# Substitutions in a minibinder against RimM

The target is ribosome maturation factor RimM from Alphaproteobacteria.

Target sequence: MKKELIHVGKFGKPLGLKGEVRIIMFLENIDVFKKLDPYLDSYGKKNWIFEYLKMNGEKLVGKLYNCNSRECVEKFCGHNIYVKKNSFPKIKKNQYYIHDLIDCNVININNKKIGKIKNIENYGAGNLINILKTNGEDFYIPMNEDNIYKINLKEKLIIINPIKGIIN

Starting binder and first reference: DSINVVRKGRHVIIIITVRYRAREDGRWRWREAQYVAKIPFRRGVRTQRVRLRLPNGEERTFTVPLPQ

Here is the predicted structure of the unmutated complex.
């Protein structure tokens, strides 16, 4: 299995005499950076274990476990910090992979079984969900918040509330 | 607002995108909704009337030009 390592930062200079070190962060958000443990070298072998990470003004400061002196920190200055690609937090998604949706069961907001997702199609106005009803007929709904009430991929279930329309 | 119409075999797919205002937390906010219909293709039928009930309770009517 191929490991993908992302270069997220670098050890800078020691700060003081008690083991603090500047971290040059290549990310824009410290809250994301703090969640990326384990922090690794370029080979994925060395695990940098931080006692804490904090902002001091615009500078990120770290303290490694069992590294309590300037001399200890100086051994790591200039070393690059990597994480695994899958260490990044899942962001809230307003989109879904097509493969994940196909064959999901579809119900409406009144818990009535509608059918299954047959396909996802796009004709230039965004993604459309093609739903195959139990009677063998199919229809489309747009893939948006006004037509899809909830998606539960663990249960392979999609709850819809389509916009009402009358064709005359 | 926009209307997208596509012929697919013996059917026509009508996609209507509308903008509407909804009141949320005492404030008006713009929202966007989409409606999709699949209808049979019929030669000589130049338009299709579509009436929508939007999530804010408004009704809007569209006269949709159809492919020939």

All structures and outcomes here are computed predictions, not measurements.

## 1. Ile15→Ala and Tyr20→Phe

In the binder's second strand, Ile15 rests against target Ala125 and Leu128, and Tyr20 hydrogen-bonds to target Asp146. The predicted effect of replacing both on affinity is detrimental. No reliable binding pose emerges. Lost hydrophobic bulk, the missing hydroxyl or both could be responsible.

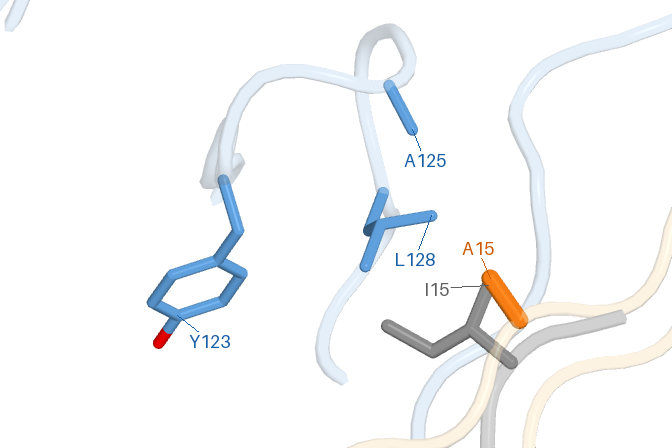
Ile15→Ala near target Tyr123, Ala125 and Leu128, with the old side chain gray, the new one orange and target residues blue. The close-ups each come from a single predicted structure, whose polar contacts are dashed; the discussion ignores those that don't recur across predictions.

## 2. Ile15→Met

Methionine replaces the isoleucine lying against target Ala125 and Leu128. This design is predicted to be about as good a binder as the reference, which stays. Met15 keeps target Leu128 and trades Ala125 for Tyr123, so another sizeable hydrophobic side chain apparently serves here.

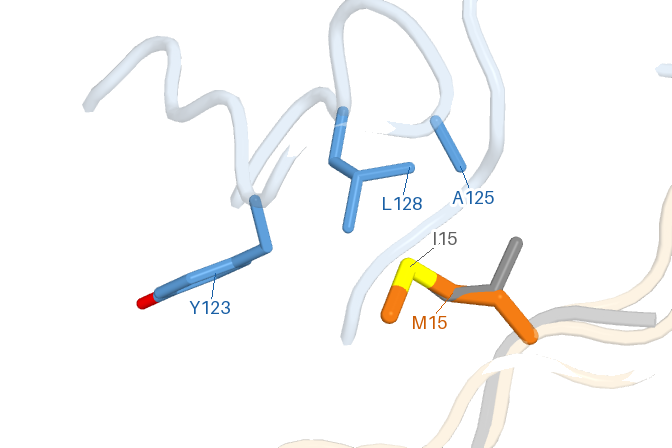
Ile15→Met near target Tyr123, Ala125 and Leu128.

## 3. Tyr35→Phe

Binder Tyr35, in the third strand, contacts target Ile163 and Gly165. With phenylalanine there, the binder is expected to track the reference closely, and tyrosine stays. Phe35 keeps both contacts and adds target Lys164 and Ile167, suggesting that the hydroxyl contributes little.

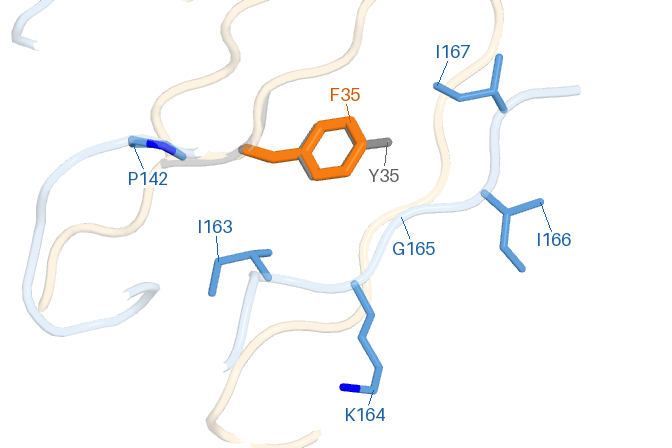
Tyr35→Phe beside target Pro142 and Ile163 through Ile167.

## 4. Pro55→Asp

Pro55 sits in a binder loop against target Ile163. The aspartate design should bind less tightly than the reference. Asp55 loses that contact and lies near target Asp146. Charge repulsion and lost packing probably both hurt, even though binder Arg31 moves its salt bridge from target Glu145 to Asp146.

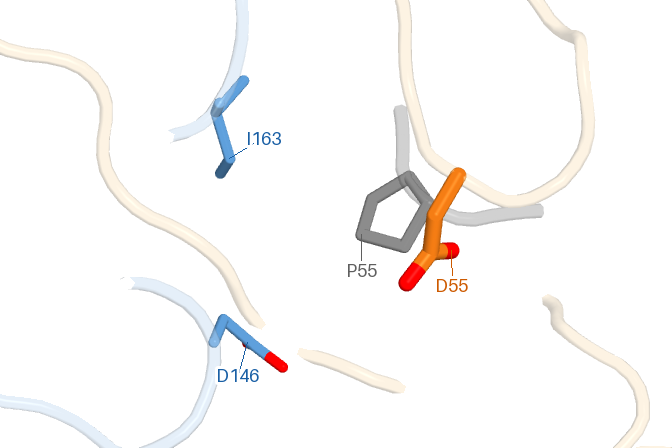
Pro55→Asp near target Asp146 and Ile163.

## 5. Lys8→Tyr and Arg49→Glu

Binder Lys8, in the first strand, forms a salt bridge with target Glu121 and hydrogen bonds with Tyr123 and Tyr140. Binder Arg49, in the fourth, pairs backbone to backbone with target Asn168. Together, the substitutions have a detrimental effect on predicted affinity. The binder cannot be placed with confidence, so contacts cannot show which is responsible.

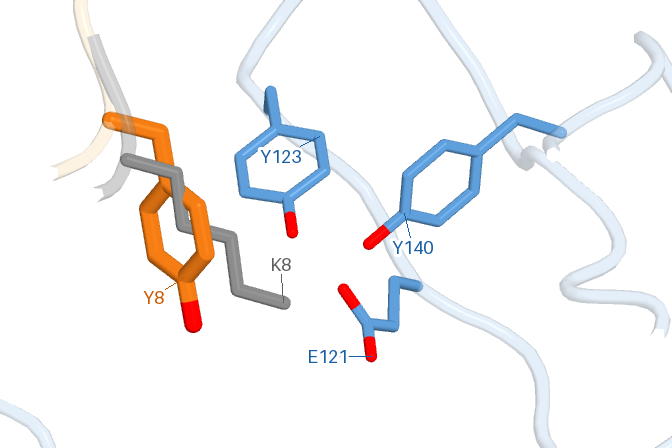
Lys8→Tyr near target Glu121, Tyr123 and Tyr140.

## 6. Asn4→Lys and Arg49→Glu

Binder Asn4, in the first strand, touches target Ala125, while Arg49 makes its backbone bond to target Asn168. This design is modelled as binding about as well as the reference and is not kept. Lys4 meets target Tyr123 and Gly124, and Glu49 preserves the backbone bond, which needs no particular side chain. That tolerance points to Tyr8 as the likelier problem in design 5.

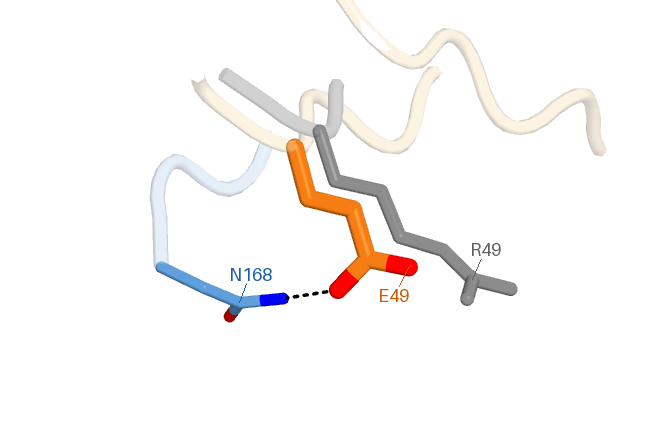
Arg49→Glu beside target Asn168.

## 7. Asn4→Lys

Now only the asparagine touching target Ala125 changes. With lysine included, predicted binding stays close to that of the reference, which is retained. Lys4 again reaches target Tyr123 and Gly124, apparently an even exchange. By comparison with design 6, Arg49→Glu also looks neutral.

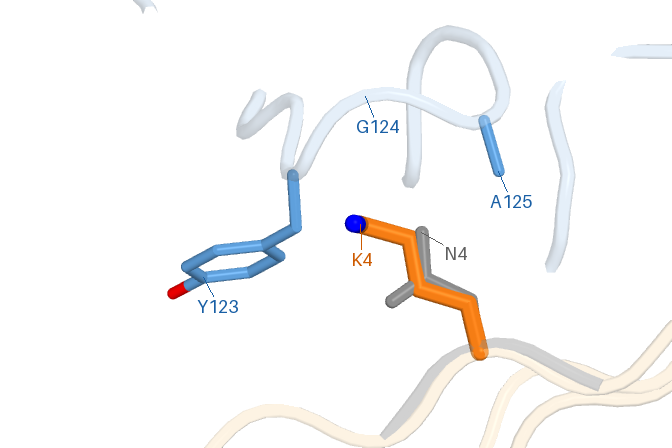
Asn4→Lys near target Tyr123, Gly124 and Ala125, with the old binder overlaid on the new pose.

## 8. Lys8→Gln and Leu52→Ile

Binder Lys8 makes polar contacts with target Glu121, Tyr123 and Tyr140, while Leu52, in the fourth strand, grazes target Lys164 and Gly165. The design should bind about as well as the reference, and neither substitution is carried forward. Gln8 simply leans on target Tyr123, and Ile52 remains marginal. The salt bridge therefore seems dispensable, at least in this pairing.

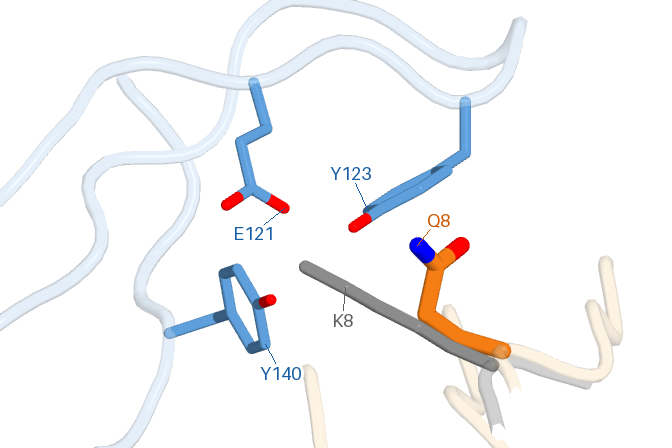
Lys8→Gln near target Glu121, Tyr123 and Tyr140.

## 9. Tyr35→Val and Ala37→Tyr

In the binder's third strand, Tyr35 covers target Ile163 and Gly165, and Ala37 touches target Ile167. The computed effect on affinity is detrimental. Val35 reaches only target Ile163, Tyr37 takes up Gly165 and Ile167, and binder Val50 loses its contact with Ile167. A ring may fit better at position 35 than at 37, although the two effects cannot be separated.

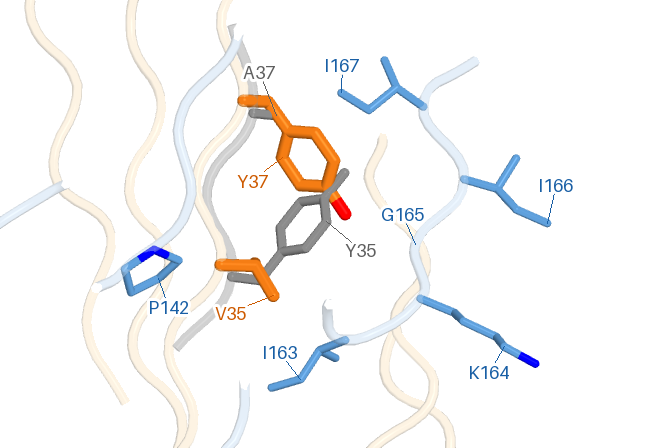
Tyr35→Val and Ala37→Tyr beside target Pro142 and Ile163 through Ile167.

## 10. Leu52→Val

Binder Leu52 only brushes target Lys164 and Gly165. The valine design is predicted to be a better binder and becomes the reference. Binder Val52 and Tyr35 now both contact target Ile166, and binder Arg51 pairs with the backbone of target Ile167. Some polar contacts disappear, including the bond from binder Lys8 to target Tyr123.

The smaller side chain may let the target's C-terminal tail settle differently along the fourth strand. Isoleucine, also β-branched, brings no gain alongside Gln8 in design 8, so size may matter more than branching.

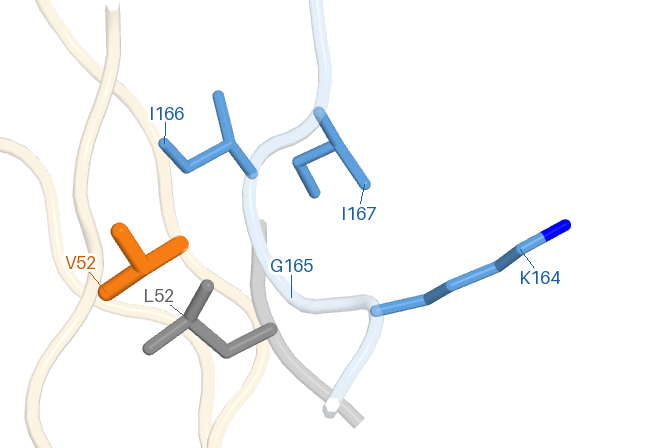
Leu52→Val beside target Lys164, Gly165, Ile166 and Ile167.

## 11. Asn4→Lys, Asp25→Gly and Ala33→Ile

In the new reference, Asn4 skims target Tyr123 through Ala125, while Asp25 in a loop and Ala33 in the third strand make no lasting target contact. With all three substitutions, the binder is expected to outbind the reference, and it takes over that role. Ile33 lies against target Ile163, whereas Lys4 hardly reaches the target and Gly25 has no steady partner. Added hydrophobic packing is a plausible reason, but no design isolates it.

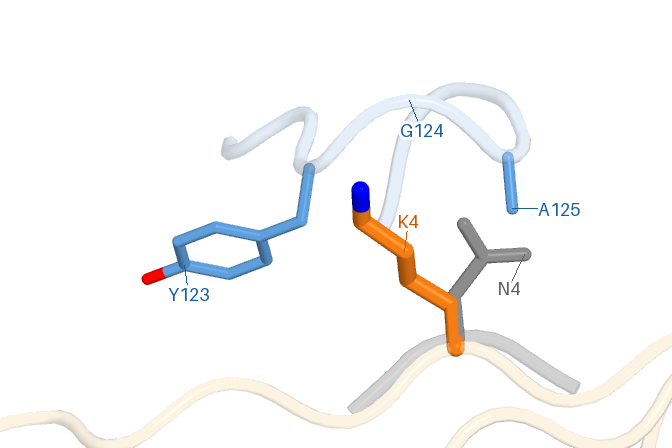
Asn4→Lys near target Tyr123, Gly124 and Ala125.

## 12. Ala37→Leu and Lys38→Phe

Binder Ala37 scarcely reaches target Ile166. Its neighbour Lys38 forms a salt bridge with target Asp138, bonds to that residue's backbone and rests on Tyr140. This design should bind more tightly than the reference, and it is carried forward. Leu37 engages target Ile166, and Phe38 lies against target Asp138 and Tyr140. Together they probably bury enough nonpolar surface to outweigh the lost polar bonds.

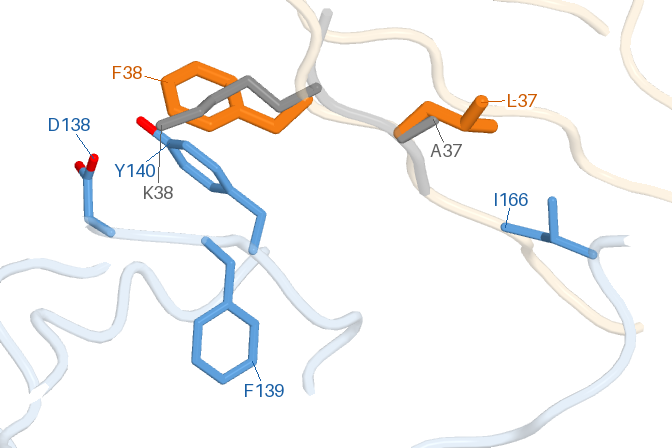
Ala37→Leu and Lys38→Phe near target Asp138, Phe139, Tyr140 and Ile166.

## 13. Ile13→Lys and Phe38→Met

Binder Ile13, in the second strand, sits against target Tyr123 and Tyr140, and Phe38 contacts target Asp138 and Tyr140. The predicted effect on affinity is severely detrimental, with no dependable pose. Placing a charge against the two tyrosines may be costly, as may removing the ring at position 38, but their shares are unknown.

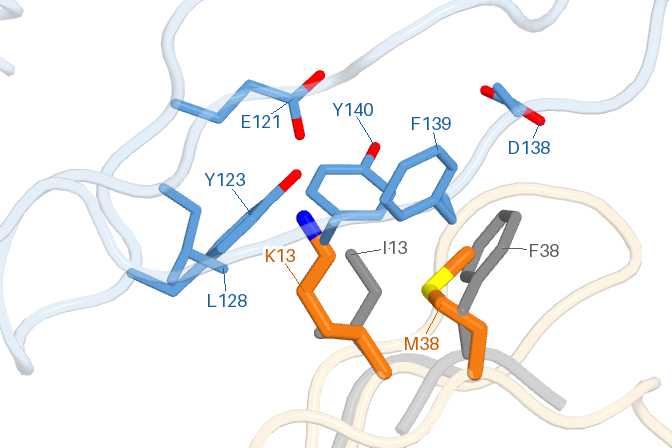
Ile13→Lys and Phe38→Met overlaid on the earlier design's pose, near target Tyr123, Asp138 and Tyr140.

## 14. Gln48→Arg

Gln48, in the binder's fourth strand, has no stable target contact in the reference. The arginine design is computed to be about as good a binder and is not adopted. Binder Arg48 and Arg51 gain hydrogen bonds to target Asn168. Such bonds at the very end of a chain may be too exposed or mobile to add much.

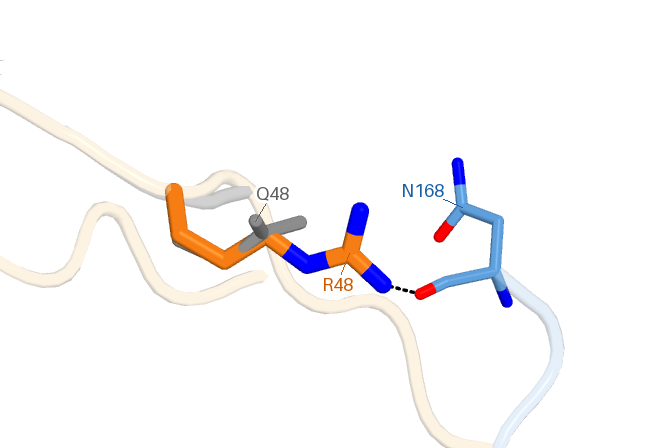
Gln48→Arg beside target Asn168.

## 15. Lys8→Leu, Gln34→Ile and Arg51→Phe

Binder Lys8 bonds to target Glu121 and Tyr140. Gln34, in the third strand, hydrogen-bonds to the backbone of target Ala125 and touches Pro142, while binder Arg51 pairs with target Ile167. With these substitutions, the binder is expected to fall far short of the reference.

Phe51 keeps its backbone bond and packing, but Leu8 and Ile34 offer only nonpolar contact, with target Tyr123 and Pro142 respectively. Losing both sets of polar bonds probably explains the drop. Since design 8 tolerates glutamine at position 8, the Gln34 bond may matter more, though it is never changed alone.

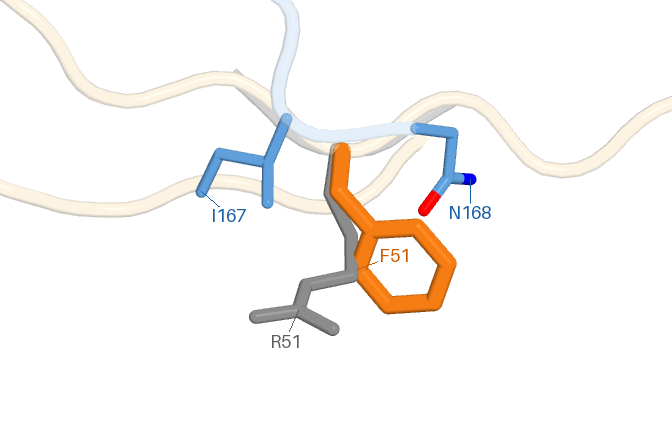
Arg51→Phe beside target Ile167 and Asn168.

## 16. Trp30→Asp

Trp30, in the binder's third strand, makes no persistent contact with the target. The aspartate design should bind about as well as the reference, which stays. Asp30 also lacks a steady partner, which probably explains why so large a chemical change matters so little.

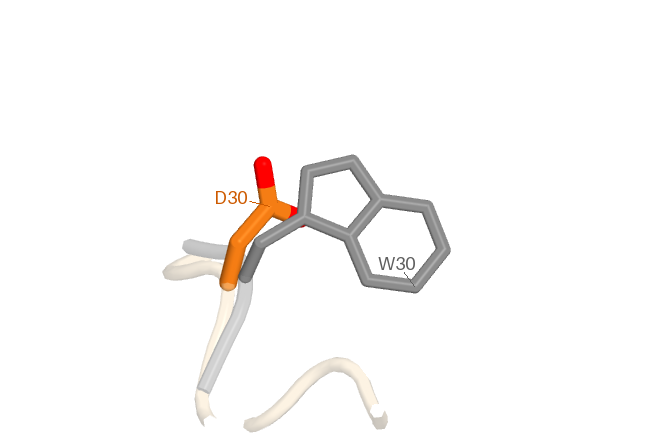
Trp30→Asp, with no target residue close enough to draw.

## The best design

Design 12 is the overall best: DSIKVVRKGRHVIIIITVRYRAREGGRWRWREIQYVLFIPFRRGVRTQRVRVRLPNGEERTFTVPLPQ

It carries Asn4→Lys, Asp25→Gly, Ala33→Ile, Ala37→Leu, Lys38→Phe and Leu52→Val. Its interface is modelled with confidence, and it is predicted to bind far better than the starting binder.

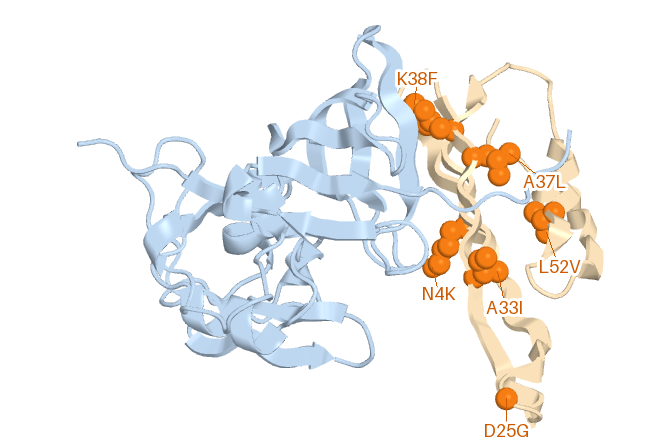
The final complex, with the target pale blue, the binder pale orange and side chains that differ from the start as orange spheres.

## What RimM wants from a binder

The predictions favor hydrophobic coverage of two target regions. Along the C-terminal tail, binder Ile33, Tyr35, Leu37 and a compact Val52 cover target Ile163 and Ile166, while the backbones of binder Arg51 and Arg53 pair with target Ile167 and Gly165. Either tyrosine or phenylalanine appears to suit position 35.

Around target Tyr123, Leu128, Tyr140 and Pro142, the favored binder has aliphatic side chains at positions 6, 13, 15 and 36 and an aromatic ring at 38. It also keeps polar residues at 8 and 34, facing target Glu121 and the Ala125 backbone.

The predictions argue against an acid at position 55, near target Asp146. On the evidence of combined substitutions only, they also discourage a charge at 13, small side chains at 15 or 35, tyrosine at 8 or 37, and making both 8 and 34 nonpolar. The substitutions tried at binder positions 4, 30, 48 and 49 appear to offer little.